Interviewer: The binder is a 125-residue nanobody, and the target is a helix-turn-helix protein from Actinomycetes, possibly a single domain of it.

The target sequence is: MDEYLDGEQAAAYIPGMTKALLAQLRFKGTGPVFLKPTPRKVIYRRSDLDKWLADSVQTSTRASA

The starting design is: QVQLVESGGGSVQAGGSLRLSCAASGQLSNILLLGWFRQAPGKEREGVAALLIVPGRTYYADSVKGRFTVSLDNAKNTVYLQMNSLKPEDTALYYCAAIRLSLRPGFRPEFVDYWGQGTQVTVSA

Structure prediction before any mutation:
């Protein structure tokens, strides 16, 4: 079963992350997939956070090969 | 500031095993990736194995997949590289590396924030 995290919880989950940086990533469209169950609430699935991190590593590894 | 200190390098015959250790100290809360690079004489430094701290996934260069294992002991802040079935082409200076979260994280030398001093691994035929 997937776990849902608000912005503060998602920031605490990822080393070095902050709510401000997550918001910047959402604005730029380069961050983890997110959900808006209400107009003022953003939540993240843990699996989407994990995928975003993993994709960043795979992209750089492909470039090194 | 982060300090990385490698140990465990040495000489072995082909087919042998070595375990490298990297003790990390300092401000570790922002470290996203820990891992190992290597540089053979006349070659560019290349990624060998990486551990993504969250969720704990590991990644390997194709040339070492199935032979090398990277792991982390959180209690000791020590990352290990277990190297099995060593080949002469594994001969290189091996570097521990730490990478912080950034807008473009990646397991490439130009993205590494902290390097260890390197430890020599020599594999004879």
């Amino acid at each position: 079963m997937d776990e849902y995290l608000d912005g503060e919880q998602a920031a605490a989950y990822i080393p070095g992350m902050t709510k401000a940086l997550l918001a910047q990533l959402r604005f730029k469209g380069t961050g983890p997939v997110f959900l808006k169950p209400t107009p003022r609430k953003v939540i993240y699935r843990r699996s989407d956070l994990d995928k975003w991190l993993a994709d960043s590593v795979q992209t750089s590894t492909r470039a090194s090969a | 500031q982060v300090q990385l200190v490698e140990s465990g390098g040495g000489s072995v015959q082909a087919g042998g095993s070595l375990r490298l250790s990297c003790a990390a100290s300092g401000q570790l809360s922002n470290i996203l990736l820990l891992g190992w690079f290597r540089q053979a004489p006349g070659k560019e430094r290349e990624g060998v194995a990486a551990l993504l701290i969250v969720p704990g996934r590991t990644y390997y260069a194709d040339s070492v997949k199935g032979r090398f294992t990277v792991s982390l002991d959180n209690a000791k802040n020590t990352v290990y590289l277990q190297m099995n079935s060593l080949k002469p082409e594994d001969t290189a200076l091996y570097y521990c590396a730490a990478i912080r979260l950034s807008l473009r994280p990646g397991f490439r030398p130009e993205f590494v924030d902290y390097w260890g001093q390197g430890t020599q691994v020599t594999v004879s035929a």

How does it sit on the target?

Designer: It has no dependable predicted placement. Every structure and outcome we discuss comes from computation, not measurement. Residues are numbered sequentially along each chain rather than by an antibody scheme, and each round makes its replacements in the nanobody that is the running best.

Interviewer: The first round is V54S, in CDR2. Would that variant be preferred over the starting design for engaging the target?

Designer: No, the starting design is predicted to bind better, so it stays. Serine trades valine's greasy branches for a small polar group, but neither design settles into a pose, so contacts cannot explain the loss.

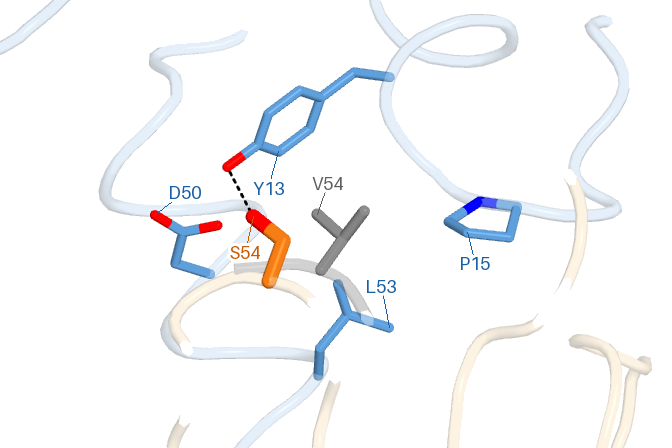
V54S is shown with the old side chain in gray, the new one in orange, and target Y13, P15, D50 and L53 in blue. Only one of the repeated predictions is pictured each time, with dashes for its possible hydrogen bonds; a bond that most other predictions lack is treated as absent in the text.

Interviewer: Is V54T, together with G106S in CDR3, likely to make the binder stickier?

Designer: No, predicted binding is about unchanged, and neither is kept. Threonine preserves valine's branched shape, while serine restricts a flexible glycine position. The placement remains uncertain, and their separate effects are unknown.

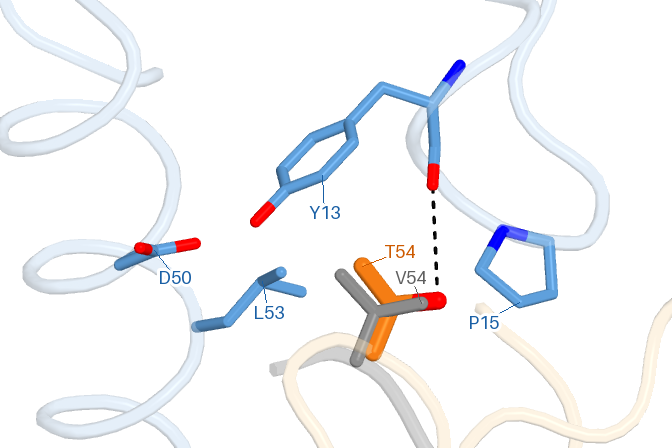
V54T is shown with target Y13, P15, D50 and L53.

Interviewer: Is Y59L, in CDR2, likely to hurt the interaction?

Designer: Yes, it is predicted to hurt, so the tyrosine stays. Leucine is hydrophobic but lacks the aromatic ring and hydroxyl. Either could matter, and there is no reliable pose to say which.

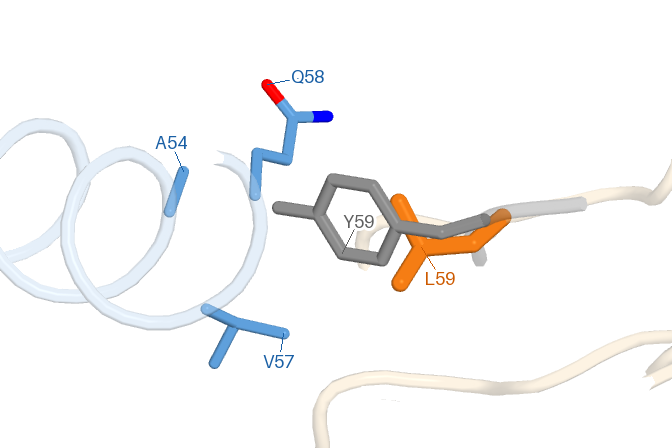
Y59L is shown with target A54, V57 and Q58.

Interviewer: Suppose someone swaps in V54M and Y59H. Would that be an upgrade for binding?

Designer: No, a predicted downgrade, leaving the starting design as the running best. Methionine is longer and more flexible than valine, and histidine is smaller and more polar than tyrosine. With the placement still unresolved, I cannot trace the loss to a contact.

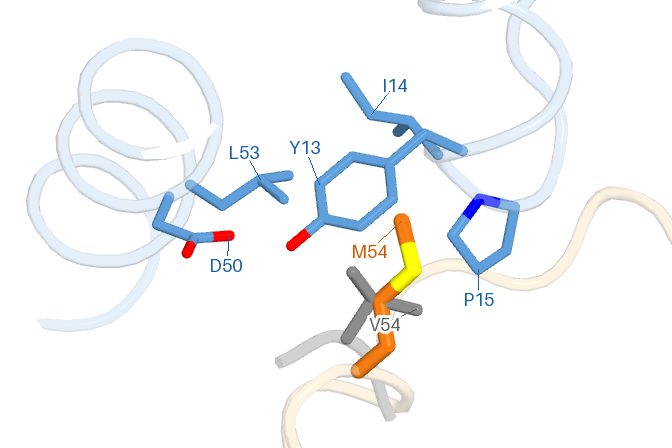
V54M is shown with target Y13, I14, P15, D50 and L53.

Interviewer: After L101I, in CDR3, does the nanobody bind more or less avidly?

Designer: More avidly, according to the prediction, and this becomes the running best. A definite pose now emerges, with binder I101 nestled against I14, G16 and M17 in a target loop and L21 and W52 on the target's helices. Isoleucine is the same size as leucine but branches closer to the backbone. That shape may fit this largely hydrophobic patch better, or help steady CDR3.

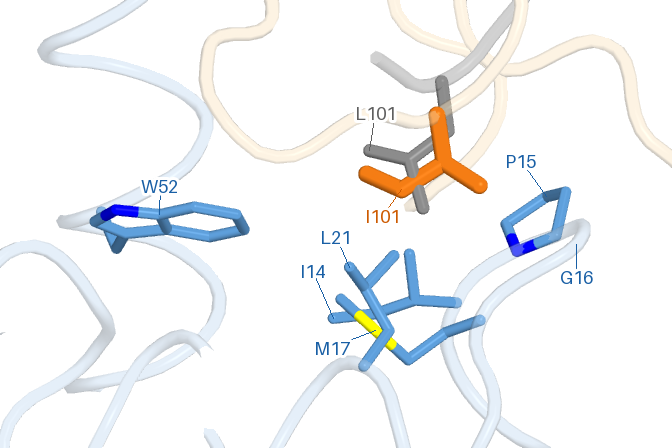
L101I is shown with target I14, P15, G16, M17, L21 and W52.

Interviewer: Would a variant with P55T, in CDR2, be preferred over the running best?

Designer: No, the running best is predicted to bind far better. Binder P55 rests against target D50, and with threonine there the nanobody loses its defined placement. Proline's ring restrains the backbone, so it plausibly holds CDR2 in a useful shape.

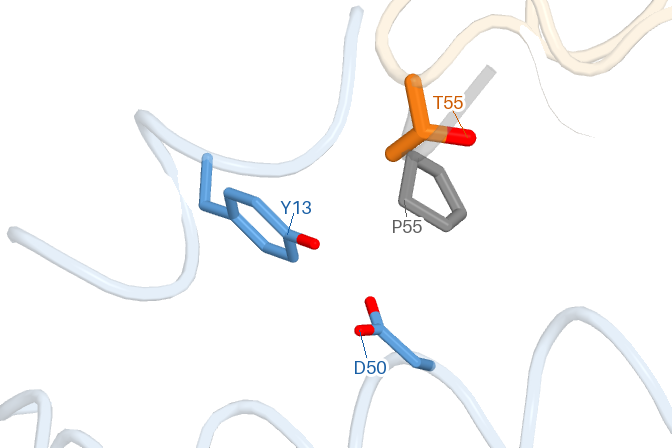
P55T is laid onto the earlier design's pose, with target Y13 and D50.

Interviewer: Are L33V, in CDR1, and I101F likely to make the binder stickier?

Designer: No, it is expected to be far less sticky, and both are dropped. Binder L33 lies against target V57, and I101 occupies the patch around target M17 and W52, whereas the variant has no clear pose. Valine may fall short, or phenylalanine may crowd the patch, but this round cannot separate the two.

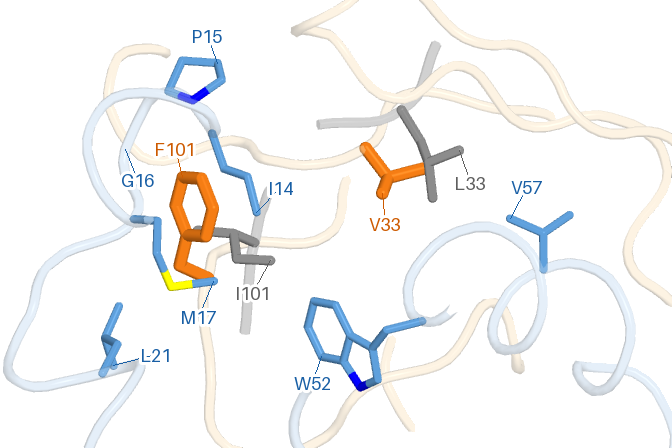
I101F and L33V are shown with target residues including I14, M17, L21, W52 and V57.

Interviewer: Are N30F, in CDR1, and V54F likely to hurt the interaction?

Designer: Yes, the predicted harm is large, so neither stays. Binder N30 sits against target G16, and V54 against target Y13 and P15. With both phenylalanines, the placement becomes uncertain. There may be too little room for a large ring at one or both sites.

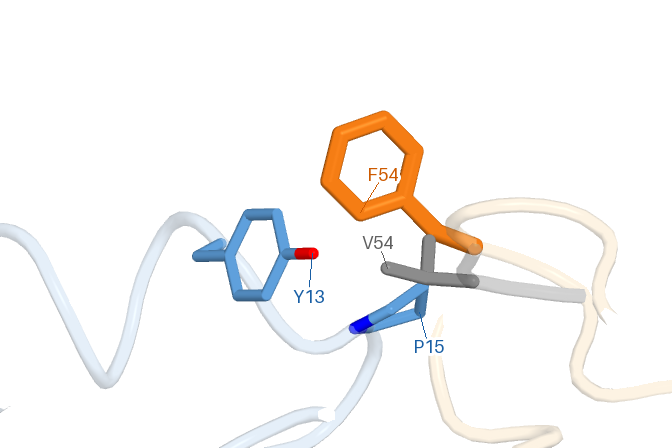
V54F is shown with target Y13 and P15.

Interviewer: Suppose R104E and P105I go into CDR3. Is that an upgrade?

Designer: Yes, a predicted upgrade, and both join the running best. Binder R104 has no consistent partner, while E104 just grazes target K28, whose positive charge may suit glutamate better than arginine. I105 keeps the proline's contact with target W52 and also reaches S56 on that helix. Charge, broader packing or both could account for the gain.

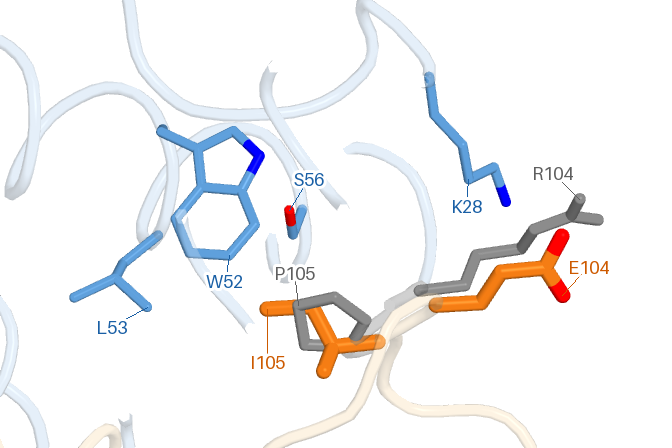
P105I and R104E are shown with target K28, W52, L53 and S56.

Interviewer: After S29T in CDR1 and F107Y in CDR3, is binding more or less avid?

Designer: Less avid in the prediction, so the running best stands. Serine and threonine at binder position 29 both only brush target P15 and G16. The visible change is at 107, where phenylalanine has a backbone hydrogen bond to target S60 and leans on T61, while tyrosine lies against target V57 instead. Losing that bond may be the cost, though neither replacement is tested alone.

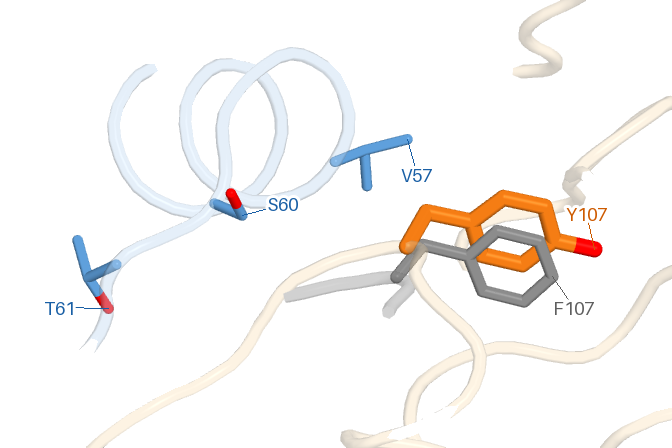
F107Y is shown with target V57, S60 and T61.

Interviewer: Would L52Y with P55L, both in CDR2, be preferred over the running best?

Designer: No, the running best has far better predicted binding. Binder L52 meets target L53 and V57, a hydrophobic stretch of helix, and P55 meets target D50. The variant finds no settled position. Tyrosine may be too bulky, and losing proline may loosen the loop, as P55T also suggests.

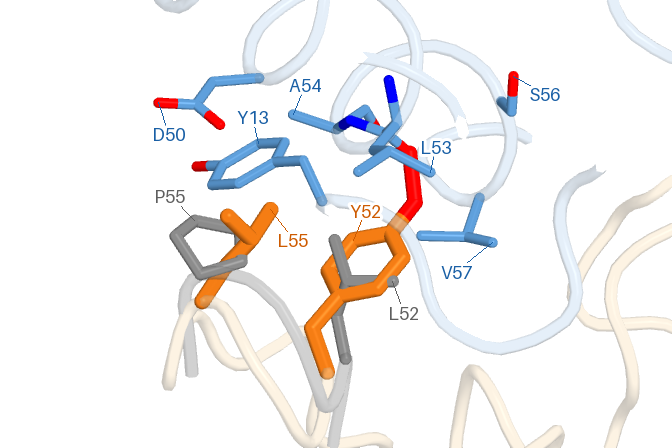
L52Y and P55L are shown with target Y13, D50, L53, A54, S56 and V57.

Interviewer: Are L103I and R108E, in CDR3, likely to make the binder stickier?

Designer: No, it is modelled as far less sticky, and neither is kept. Binder L103 lies along target L21, Q24 and L25, and R108 touches target S60. Afterward there is no trustworthy pose. Moving the leucine's branch could spoil its fit on that helix, or the charge reversal could be responsible.

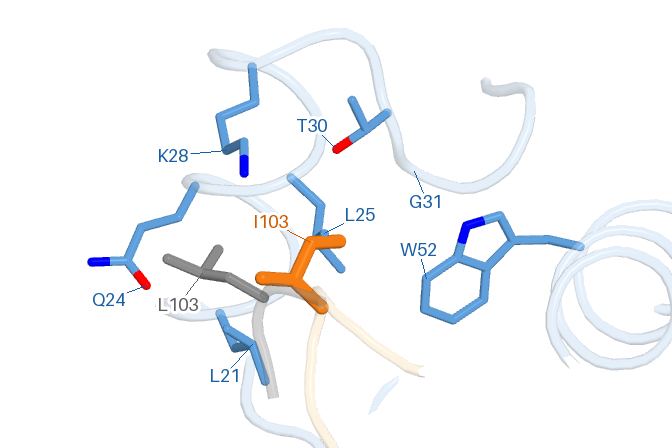
L103I is laid onto the earlier design's pose, with target residues including L21, Q24, L25 and K28.

Interviewer: Is G106S on its own likely to hurt the interaction?

Designer: No, the predicted interaction stays about the same, and the glycine is retained. Binder G106 skims target S56 and S60, while serine skims only S60. Elsewhere, binder R57 gains a contact with target A54, without an evident net benefit. Position 106 seems peripheral enough to accept a small side chain.

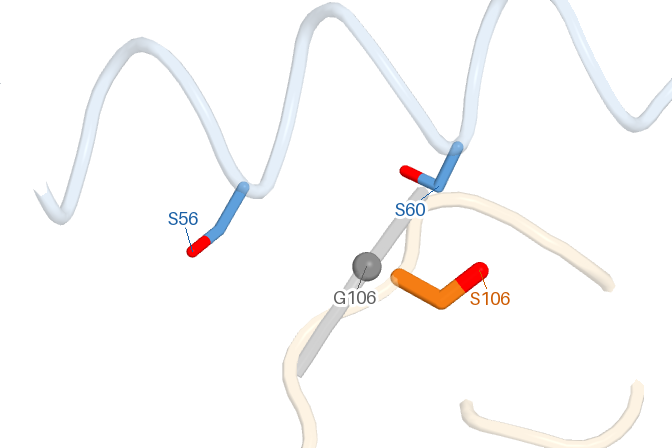
G106S is shown with target S56 and S60.

Interviewer: Suppose someone swaps N30S and L32Y into CDR1. Would that be an upgrade?

Designer: Yes, a large predicted upgrade, and both enter the running best. Binder Y32 keeps the leucine's packing against target L53 and adds a hydrogen bond to target S56. Tyrosine suits such a site, where a greasy side chain neighbours a polar one. Binder S30 only brushes target P15 and G16, whereas the asparagine presses on G16.

Other contacts shift too. Binder S29 gains a backbone-to-backbone hydrogen bond with target G16, and binder F107 gains one with target S56 while settling against V57. Binder Y59 lets go of target Q58, and binder R108 of target S60. The smaller serine may let the two loop backbones approach, but the credit belongs to the pair of replacements.

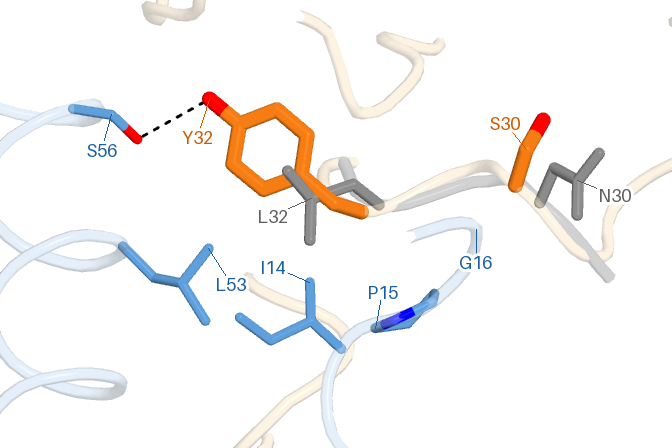
L32Y and N30S are shown with target I14, P15, G16, L53 and S56.

Interviewer: After S30F, with S102W in CDR3, does it bind more or less avidly?

Designer: Far less avidly, by the prediction, so both serines stay. Binder S30 lightly touches target P15 and G16, and S102 lightly touches target L21. With the large rings, the pose is no longer well defined. Crowding is a reasonable guess, since a light contact need not mean spare room.

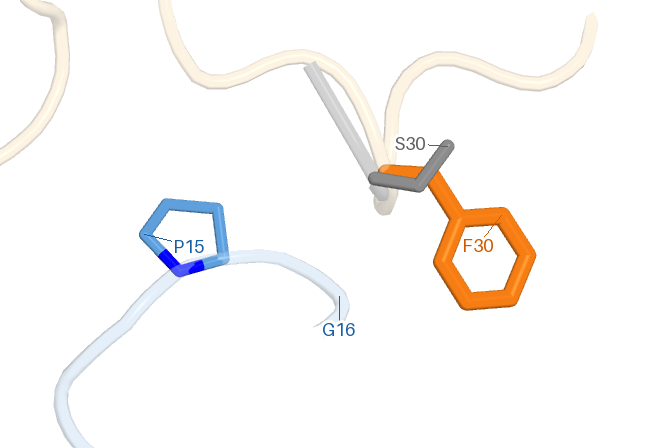
S30F is laid onto the earlier design's pose, with target P15 and G16.

Interviewer: Would S30A with I101F be preferred over the running best?

Designer: No, the running best is predicted to bind far better. Its S30 borders target P15 and G16, and its I101 fits against target I14, G16, M17 and W52, while the variant cannot be placed reliably. Both rounds containing I101F fare very poorly, which casts suspicion on the ring, though losing the serine hydroxyl could also matter.

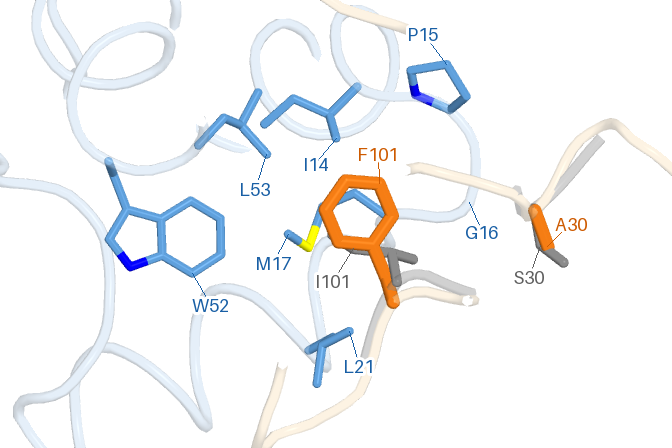
I101F and S30A are shown with target residues including I14, P15, G16, M17 and W52.

Interviewer: Is I31P, in CDR1, likely to hurt the interaction?

Designer: Yes, it is predicted to hurt badly, and it is discarded. Binder I31 hardly reaches target P15, so that contact alone does not explain why the pose dissolves. Proline removes a backbone hydrogen-bond donor and limits backbone angles, which may misplace the nearby binder residues S29 and Y32.

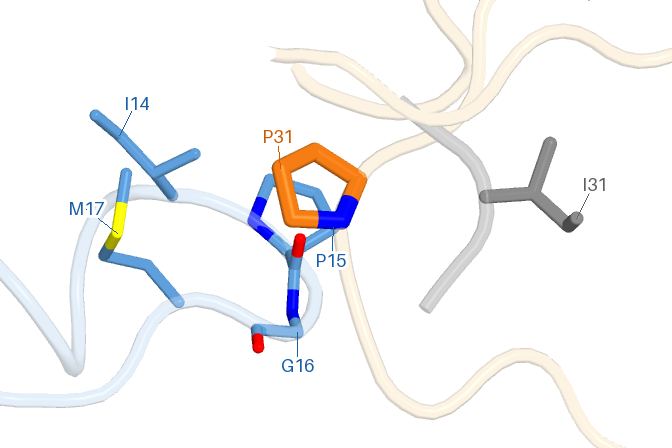
I31P is laid onto the earlier design's pose, with target I14, P15, G16 and M17.

Interviewer: Suppose L52G and L103I go in together. Is that likely to hurt?

Designer: Yes, predicted binding falls sharply, and both leucines stay. Binder L52 covers target L53 and V57, and L103 lies along target L21, Q24, L25 and K28. The variant has no convincing placement. Glycine removes a hydrophobic side chain and isoleucine reshapes another, so either could be at fault. L103I appears in two poor variants, but never alone.

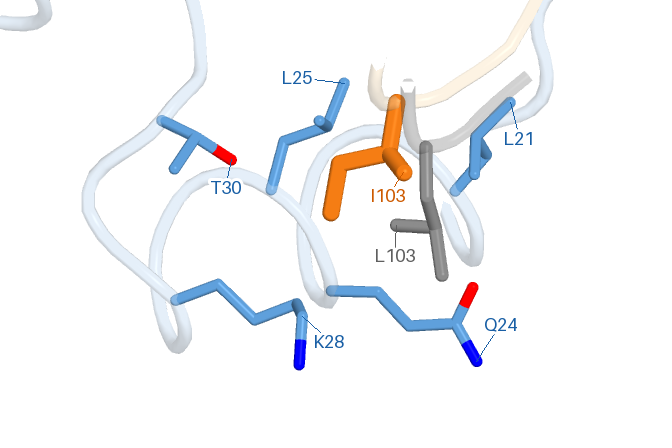
L103I is laid onto the earlier design's pose, with target L21, Q24, L25, K28 and T30.

Interviewer: Which design comes out best overall?

Designer: The one carrying N30S, L32Y, L101I, R104E and P105I. It has a confidently modelled interface and is predicted to bind far better than the start.

Its sequence is: QVQLVESGGGSVQAGGSLRLSCAASGQLSSIYLLGWFRQAPGKEREGVAALLIVPGRTYYADSVKGRFTVSLDNAKNTVYLQMNSLKPEDTALYYCAAIRISLEIGFRPEFVDYWGQGTQVTVSA

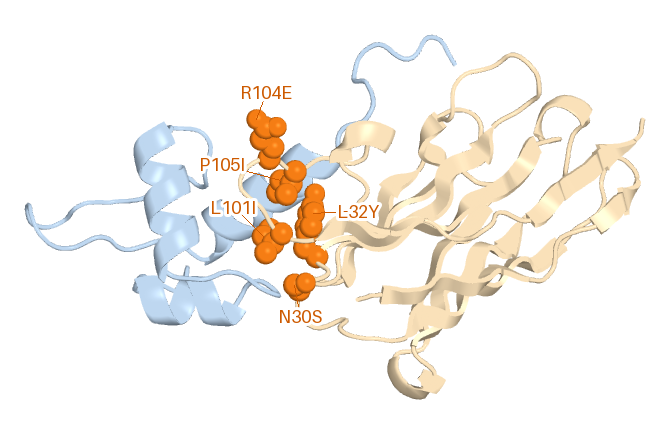
The whole final complex is shown with the target in pale blue, the binder in pale orange, and side chains that differ from the start as orange spheres.

Interviewer: What does this target want from a binder?

Designer: The predictions favor closely fitted hydrophobic side chains, supported by hydrogen bonds. In CDR3, that means isoleucine at 101 against target I14, G16, M17 and W52, leucine at 103 along the target helix from L21 to K28, and isoleucine at 105 against target W52 and S56. Phenylalanine at 107 lies on target V57 and T59, with its backbone bonded to S56. Glutamate at 104 may help near target K28.

In CDR1, they favor tyrosine at 32, pairing a ring for target L53 with a hydrogen bond to S56, and leucine at 33 against target V57. A small serine at 30 accompanies the backbone bond from binder S29 to target G16. In CDR2, they favor keeping leucine at 52 and tyrosine at 59 over the target helix bearing L53, A54 and V57, the branched I53 and V54 beside target P15, and proline at 55 against target D50.

Individual replacements argue against proline at 31, serine at 54, threonine at 55 and leucine at 59. Paired ones warn, less specifically, against large rings at 30, 52, 54, 101 and 102, and against trimming or reshaping the leucines at 33, 52 and 103. Shape seems to matter as much as hydrophobicity, since even leucine and isoleucine give different predicted binding at 101.